The starting design is a 71-residue minibinder against 2-amino-4-hydroxy-6-hydroxymethyldihydropteridine pyrophosphokinase from a Flavobacteriales bacterium.

Target sequence: MVERLKGEIILALGSNLGNREENLSNSISLIGKKIGEVTKISKYFENDPVGFDSKNKFINLCIKVETTKKPLEILKELKSIEKSLGRIWTNKEYEDRPLDIDIILFNDFIMTSEDLIIPHPRYTSRPFVLVPMCGIGDYIDPKVFLTCKQLLK

Starting binder sequence: MSNYVTFEFDEEKDMIIARFDGVEYSKRITKSDYEEAKDLGLSEEELKKIVAIQLAFLFPDPDYFVNVSLN

Computed backbone of the complex, before any changes:
């Protein structure tokens, strides 16, 4: 009867450098090995970069992962994955963000700390997160109590 | 050095709040949560303690959750 608490985590992934689809596929594989079982994967969402002048479009997706890892442990693993895949596919000629992984939700919990805030503080204003996220579930934001579809309006 | 997770119940928000070492987790206990607990034969106080324990397990050292109290 004593089992680790299982968590359902929603991650947002983006790539705008190199073979974007391969980069996302490789990151999902590593997430499956290091963090937990990937149970849902959204369709791609193609988007212009936010916050910098780049001709490269992002492709974005969201995934749902079942895990026994805790949010700060997950954050540490995600940073390692970003570094690993950045090294694998960068040729140092590109200045864009090669891989970006954000924690969006963890169960229906709210978390604040120096290094991590859940729900992600800016996702509700980001169609490139909300659209793919709504594609895998109509999740309720535990802070504002709105569904993913309501947040899109 | 305190090794205990502290807990608070915010009655206005129906929220359990757990704090340790600069990290805060919280969960609102919704109407649906209360109804599910009632269907399972759990009191509201038993539900609140279960939520507090769930939050306590999110901290890196589970020994810190030994003293679950909503004081």
């Amino acid at each position: 009867m004593v089992e680790r608490l299982k968590g359902e985590i929603i991650l947002a992934l983006g790539s705008n450098l190199g073979n974007r689809e391969e980069n996302l596929s490789n990151s999902i594989s590593l997430i499956g090995k290091k963090i937990g079982e990937v149970t849902k994967i959204s369709k791609y969402f193609e988007n212009d970069p936010v916050g910098f002048d780049s001709k490269n479009k992002f492709i974005n997706l969201c995934i749902k992962v079942e895990t026994t890892k805790k949010p700060l442990e997950i954050l540490k693993e995600l940073k390692s994955i970003e570094k690993s895949l950045g090294r694998i596919w960068t040729n140092k000629e590109y200045e864009d963000r090669p891989l970006d992984i954000d924690i969006i939700l963890f169960n229906d919990f709210i978390m604040t700390s120096e290094d991590l805030i859940i729900p992600h503080p800016r996702y509700t204003s980001r169609p490139f997160v909300l659209v793919p996220m709504c594609g895998i579930g109509d999740y309720i934001d535990p802070k504002v109590f709105l569904t993913c579809k309501q947040l899109l309006k | 050095m305190s090794n205990y997770v502290t807990f608070e119940f915010d009655e206005e928000k129906d929220m359990i709040i757990a704090r340790f070492d600069g990290v805060e987790y919280s969960k609102r206990i919704t109407k649906s949560d209360y109804e599910e607990a009632k269907d399972l034969g759990l009191s509201e106080e038993e539900l609140k303690k279960i939520v507090a324990i769930q939050l306590a397990f999110l901290f890196p050292d589970p020994d810190y959750f030994v003293n679950v109290s909503l004081n």

The binder's third strand pairs with a target strand, with backbone hydrogen bonds joining binder E24 to target T112 and binder S26 to target I110. Along this binder strand, V23 rests on target S113, Y25 on P71 and M111, and R28 on F145. Binder K27 lies against target D108 and F109 and forms a salt bridge with D108, which also has the like charge of binder D33 nearby.

From the binder's second helix, L55 meets target F109, and L58 meets L5, F106 and F109. The backbones of binder F57 and F59 hydrogen-bond to target K70. All structures and outcomes described here are computed predictions rather than measurements.

## Mutant 1: R28Y

If R28Y is made, binding is predicted to be better. In the binder's third strand, arginine touches only target F145, whereas tyrosine reaches both F145 and I110. An aromatic ring probably suits these nonpolar side chains better than a charged group does. This mutant becomes the best design so far.

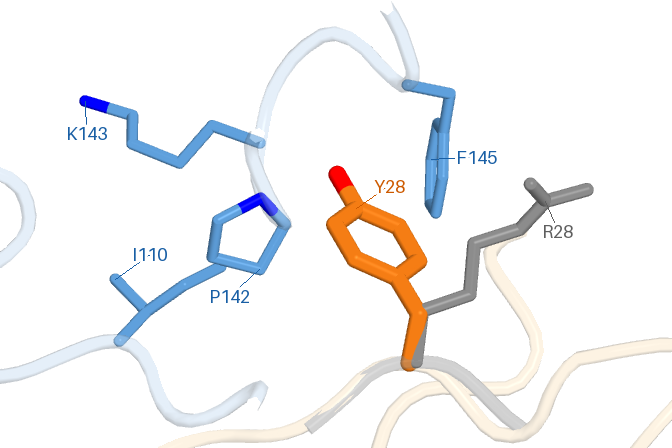
R28Y beside target I110 and F145, with the old side chain gray, the new one orange and target residues blue. The close-ups each come from a single predicted structure, whose polar contacts are dashed; some don't hold up in repeat predictions, and the text doesn't count them.

## Mutant 2: V23I/Y25F/F57A

Our model estimates that V23I/Y25F/F57A boosts binding. The larger binder I23 trades polar target S113 for L72, a plausible hydrophobic match. Binder F25 keeps target P71 and M111 without the hydroxyl, and A57 keeps the backbone bond to target K70 without the ring. Binder L58 also gains target P71, and binder P60 gains L72.

Broader nonpolar packing may explain the gain, though no single mutation can be credited. All three are carried forward with R28Y.

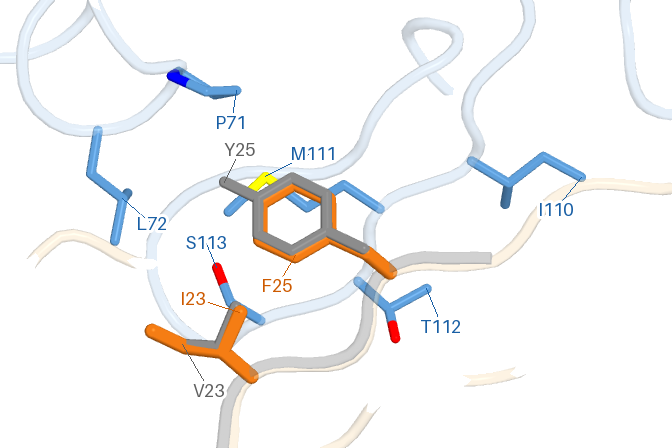
Y25F and V23I near target P71, L72, M111 and S113.

## Mutant 3: E24K/F25Y/L58A

E24K/F25Y/L58A makes predicted binding much weaker, and the binder can no longer be placed reliably. L58A removes most of a side chain that fits against target P71, F106 and F109, while E24K reverses a charge on the pairing strand. Either is a likelier cause than F25Y, which restores a residue that docked in earlier designs. None is kept.

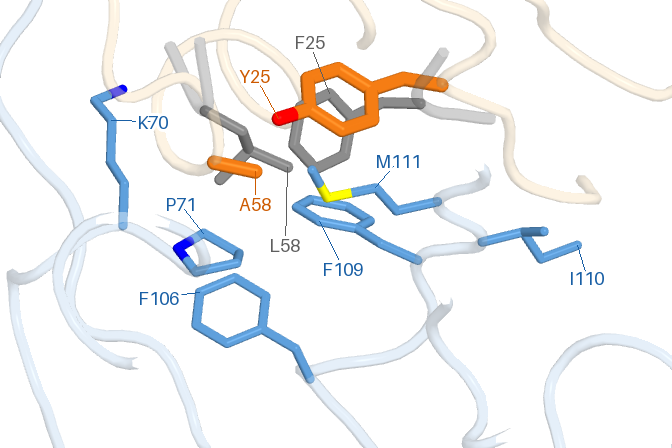
L58A and F25Y with target P71, F106, F109 and M111.

## Mutant 4: Y64K

With Y64K, binding is expected to be comparable. Neither tyrosine nor lysine has a lasting target contact from this binder loop, which may be why exchanging a ring for a charge matters so little. Mutant 2 remains the best design so far.

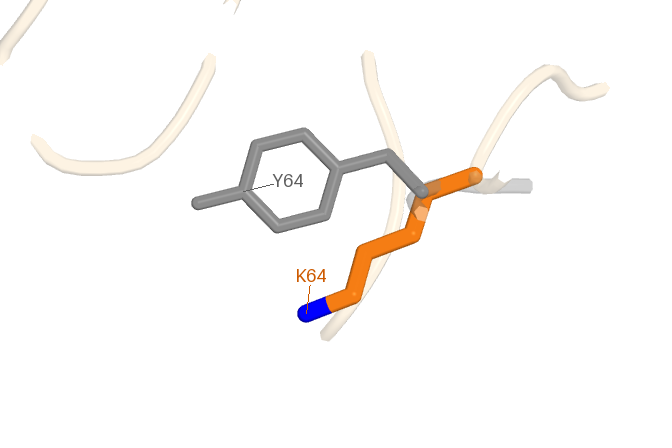
Y64K, with no target residue close enough to draw.

## Mutant 5: S43T

Our model estimates that S43T leaves binding about the same. Threonine adds a methyl group in a binder loop, but neither residue engages the target consistently, so the methyl seems to have nothing to grip. S43 stays.

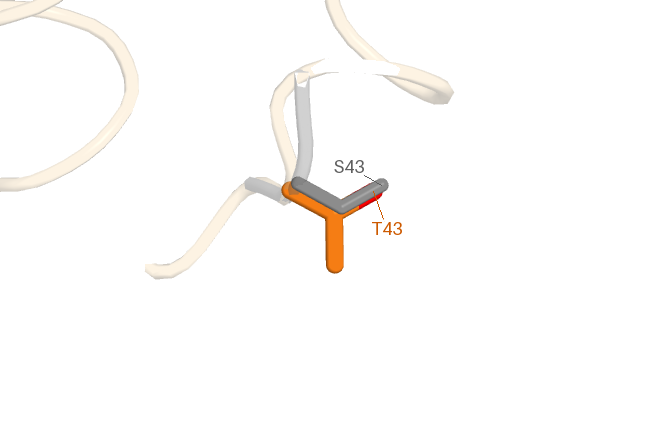
S43T, with no target residue in drawing range.

## Mutant 6: A57G

A57G makes little difference to predicted binding. This residue of the binder's second helix bonds to target K70 through its backbone, and glycine preserves that bond. The alanine methyl therefore appears to add little at the interface. The mutation is not adopted.

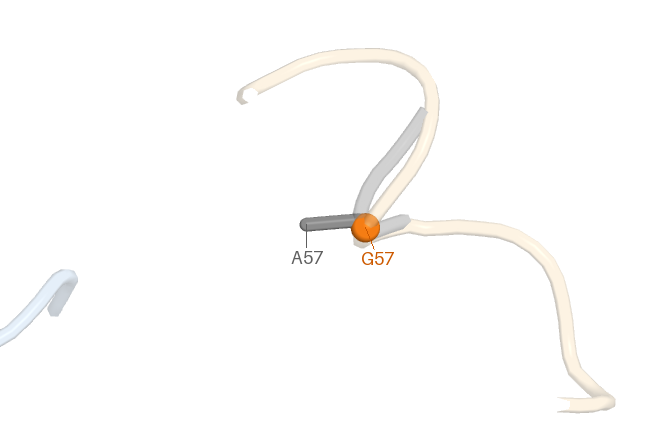
A57G, with no target residue near enough to show.

## Mutant 7: Y4W/I50V/A52M

If Y4W/I50V/A52M is made, predicted binding is similar. Binder position 4 is in a loop, and positions 50 and 52 are in the second helix. None holds a target contact before or after, so even the larger side chains add no steady packing against it. The best design so far is unchanged.

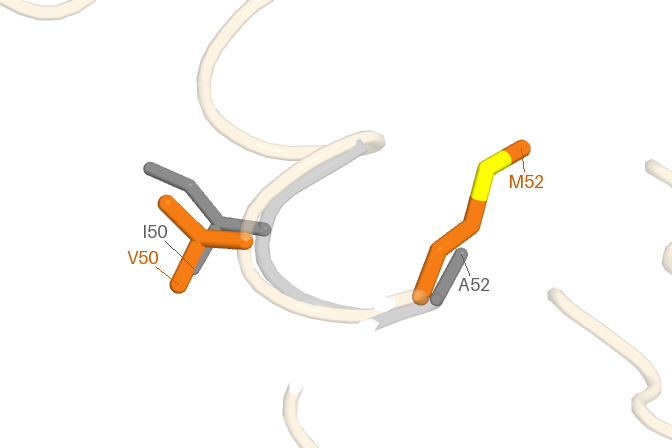
I50V and A52M, with no target residue close enough to appear.

## Mutant 8: G22L

Our model estimates that G22L sharply diminishes binding. Binder G22 sits in the loop just before the pairing strand and only grazes target T112 and S113. With leucine, no dependable bound arrangement emerges.

Such faint contacts do not explain the loss. Glycine may allow a backbone turn that leucine resists, or there may be no room for a bulky side chain. G22 is retained.

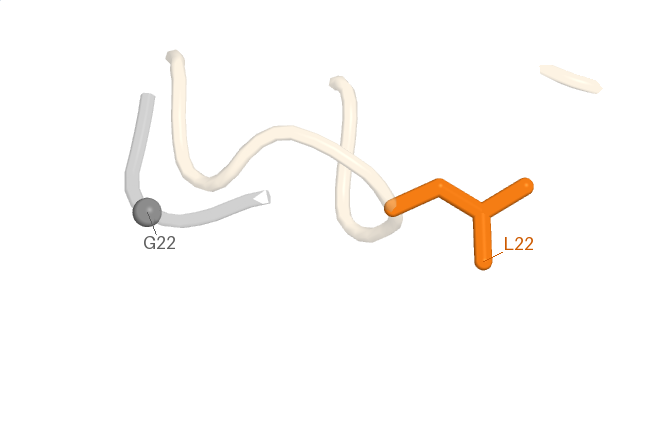
G22L laid onto the earlier design's pose, with no target residue close enough to draw.

## Mutant 9: M15E/K27Y/L47Y

M15E/K27Y/L47Y makes modelled binding far weaker. Binder Y27 still touches target D108 but loses the salt bridge and the packing against F109. E15, in the binder's second strand, gives up a marginal contact with target I110, and Y47, in its second helix, loses the leucine's contact with target M1.

The binder shifts, separating its L58 from target P71 and its P60 from L72. Binder D33 moves away from the like charge of target D108, but any relief is apparently outweighed. The lost salt bridge is one plausible cause among several, and the mutant is discarded.

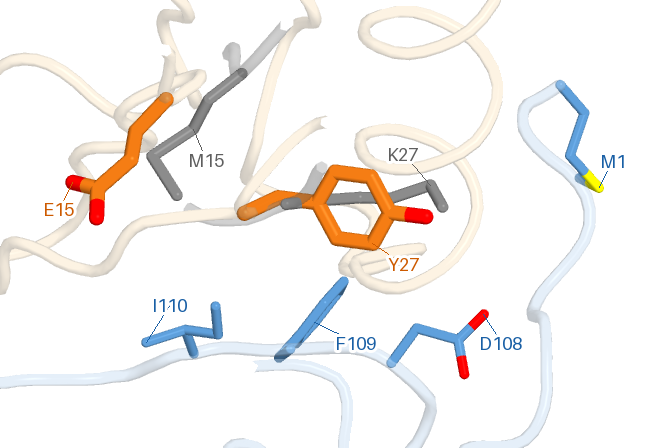
K27Y and M15E with target M1, D108, F109 and I110.

## Mutant 10: K27I

If K27I is made alone, binding is expected to be far poorer, and the binder's placement becomes uncertain. Lysine offers both a long hydrocarbon stem to target F109 and a positive tip to D108. Isoleucine is shorter, branched and uncharged, so the result suggests that hydrophobicity cannot replace lysine's reach and charge. K27 stays.

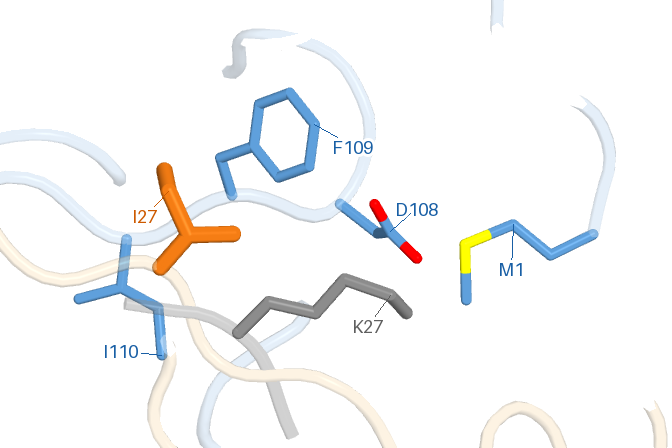
K27I laid onto the earlier design's pose, near target D108 and F109.

## Mutant 11: I23A/E24G/L58F

Our model estimates that I23A/E24G/L58F greatly reduces binding. Binder A23 no longer reaches target L72. G24 keeps the backbone bond to target T112, although glycine generally destabilizes strands. Binder F58 retains target F106 and F109 but exchanges P71 for L5, K6 and G7.

Binder F25 likewise trades target P71 for F109, and A57 loses its bond to target K70. New contacts from binder K13 and M15 to target F145 do not compensate. Losing hold of target K70, P71 and L72 may be the main cost, and these mutations are dropped.

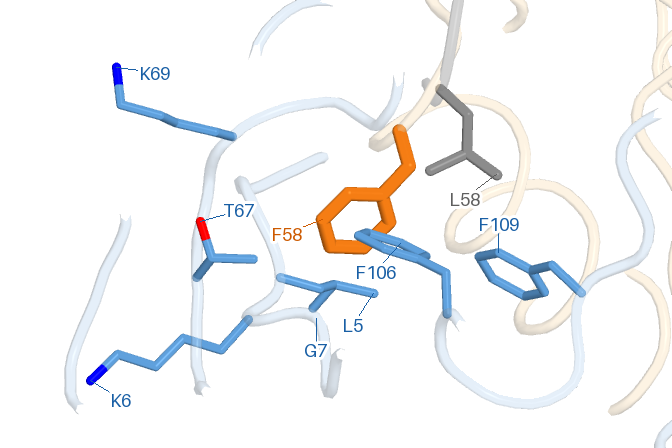
L58F among target L5, K6, G7, F106 and F109.

## Mutant 12: L58K

L58K makes predicted binding much weaker, leaving no trustworthy model of the complex. Binder L58 nestles against target P71, F106 and F109. Lysine would bring a charge into this nonpolar patch, where shedding its surrounding water is probably costly. L58 is kept.

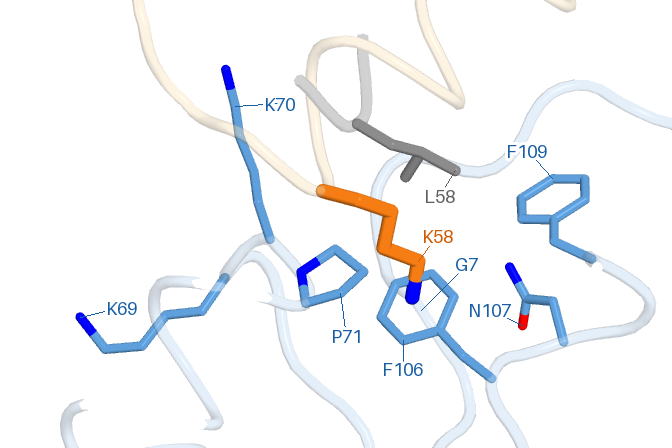
L58K laid onto the earlier design's pose, beside target P71, F106 and F109.

## Mutant 13: K27V/L40T/A57R

With K27V/L40T/A57R, binding is expected to be much poorer, and no clear docking position is found. K27V removes the charge that pairs with target D108, which could be enough, judging by K27I. Binder L40, in the first helix, has no stable target contact to lose, while A57R adds bulk and positive charge at the residue bonded to target K70. Their effects cannot be separated, and none is carried forward.

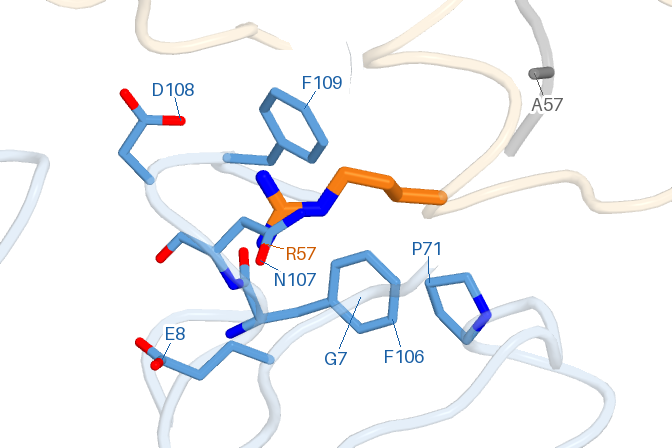
A57R laid onto the earlier design's pose, with target P71, F106, D108 and F109.

## Mutant 14: E24A/L55F/F59Y

Our model estimates that E24A/L55F/F59Y severely diminishes binding, and it cannot settle on a bound structure. Binder E24 and F59 bond to the target through backbone atoms, which their replacements still have. L55F might crowd target F109, but the cause remains unresolved. Mutant 2 is still the best design so far.

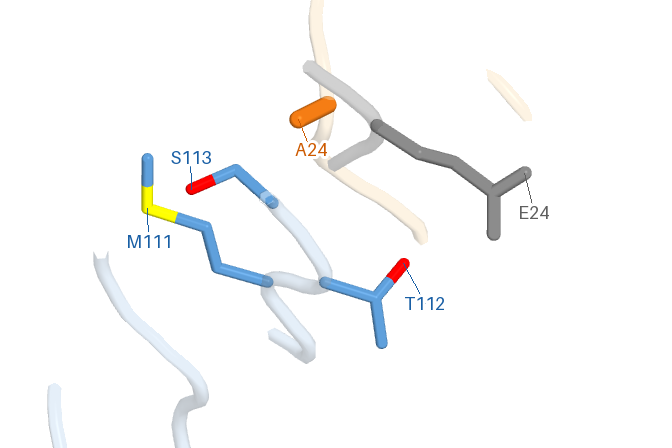
E24A alongside target M111, T112 and S113.

## Mutant 15: F25M

F25M leaves computed binding roughly unchanged. In the binder's pairing strand, methionine keeps target M111 but loses P71, and the bond from binder A57 to target K70 also disappears. A flexible nonpolar chain appears to be an adequate substitute for the ring, though the contacts do not explain why these losses cost so little. F25 stays.

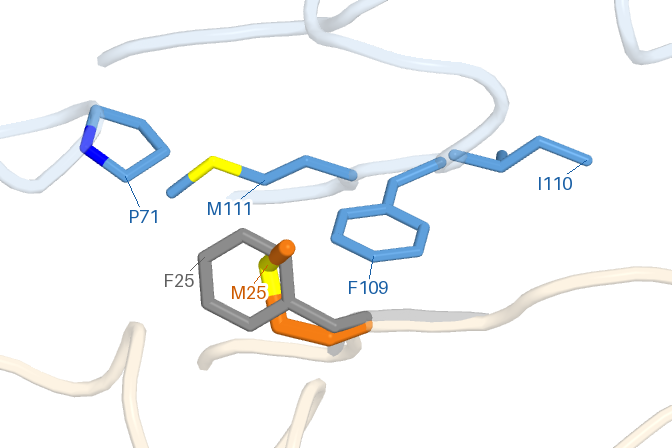
F25M near target P71, F109, I110 and M111.

## Mutant 16: I16V/E36K/A57G

If I16V/E36K/A57G is made, binding is predicted to be comparable. Position 16, in the binder's second strand, has no persistent target contact either way. E36K, in its first helix, loses both packing against target M1 and a hydrogen bond to that residue's backbone, while binder G57 now only brushes target K70. These contacts seem dispensable in this combination, but the mutant is not adopted.

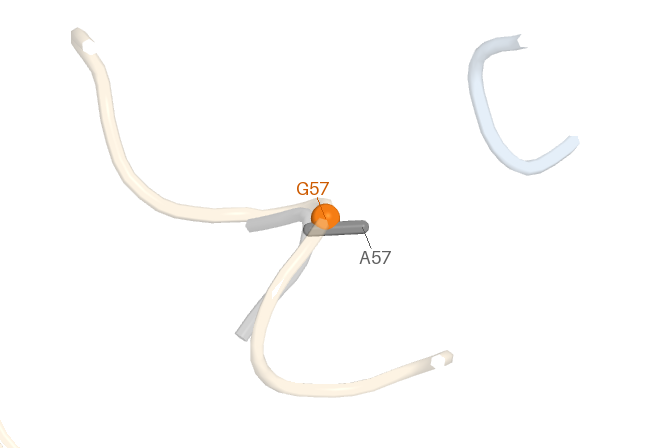
A57G, with no target residue within drawing distance.

## The resulting design

The best design overall is mutant 2, which carries V23I/Y25F/R28Y/F57A. It is predicted to bind better than the starting design, and its interface is modelled with confidence.

Final binder sequence: MSNYVTFEFDEEKDMIIARFDGIEFSKYITKSDYEEAKDLGLSEEELKKIVAIQLAALFPDPDYFVNVSLN

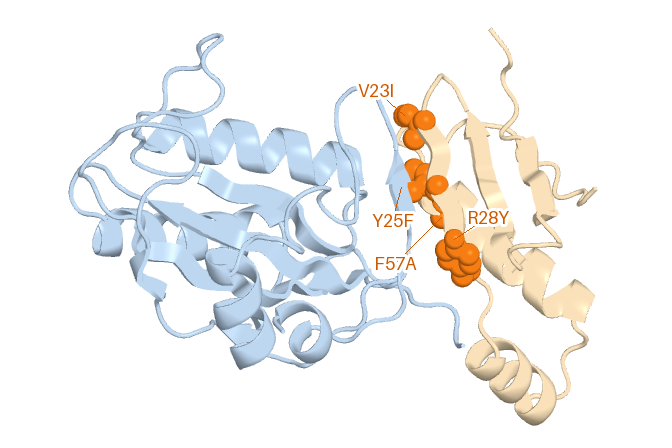
The whole final complex, with the target pale blue, the binder pale orange and the side chains that differ from the start as orange spheres.

The predictions favor a binder that pairs its backbone at positions 24 and 26 with target T112 and I110, and surrounds that pairing with nonpolar packing. Tyrosine at binder position 28, covering target I110 and F145, is the only gain traced to a single mutation. Isoleucine at 23, against target L72, belongs to a favorable combination. Position 25 accepts phenylalanine or methionine against target M111, and position 57 can be small.

They also favor keeping binder K27 for its salt bridge to target D108, L58 against target P71, F106 and F109, and G22 ahead of the pairing strand. The clearest things to avoid are an uncharged replacement at 27, a charge like lysine's at 58 and bulk at 22. Resizing L55 or L58 or replacing E24 also looks risky, although that evidence comes only from combined mutations. Changes confined to positions away from the target offer little predicted benefit.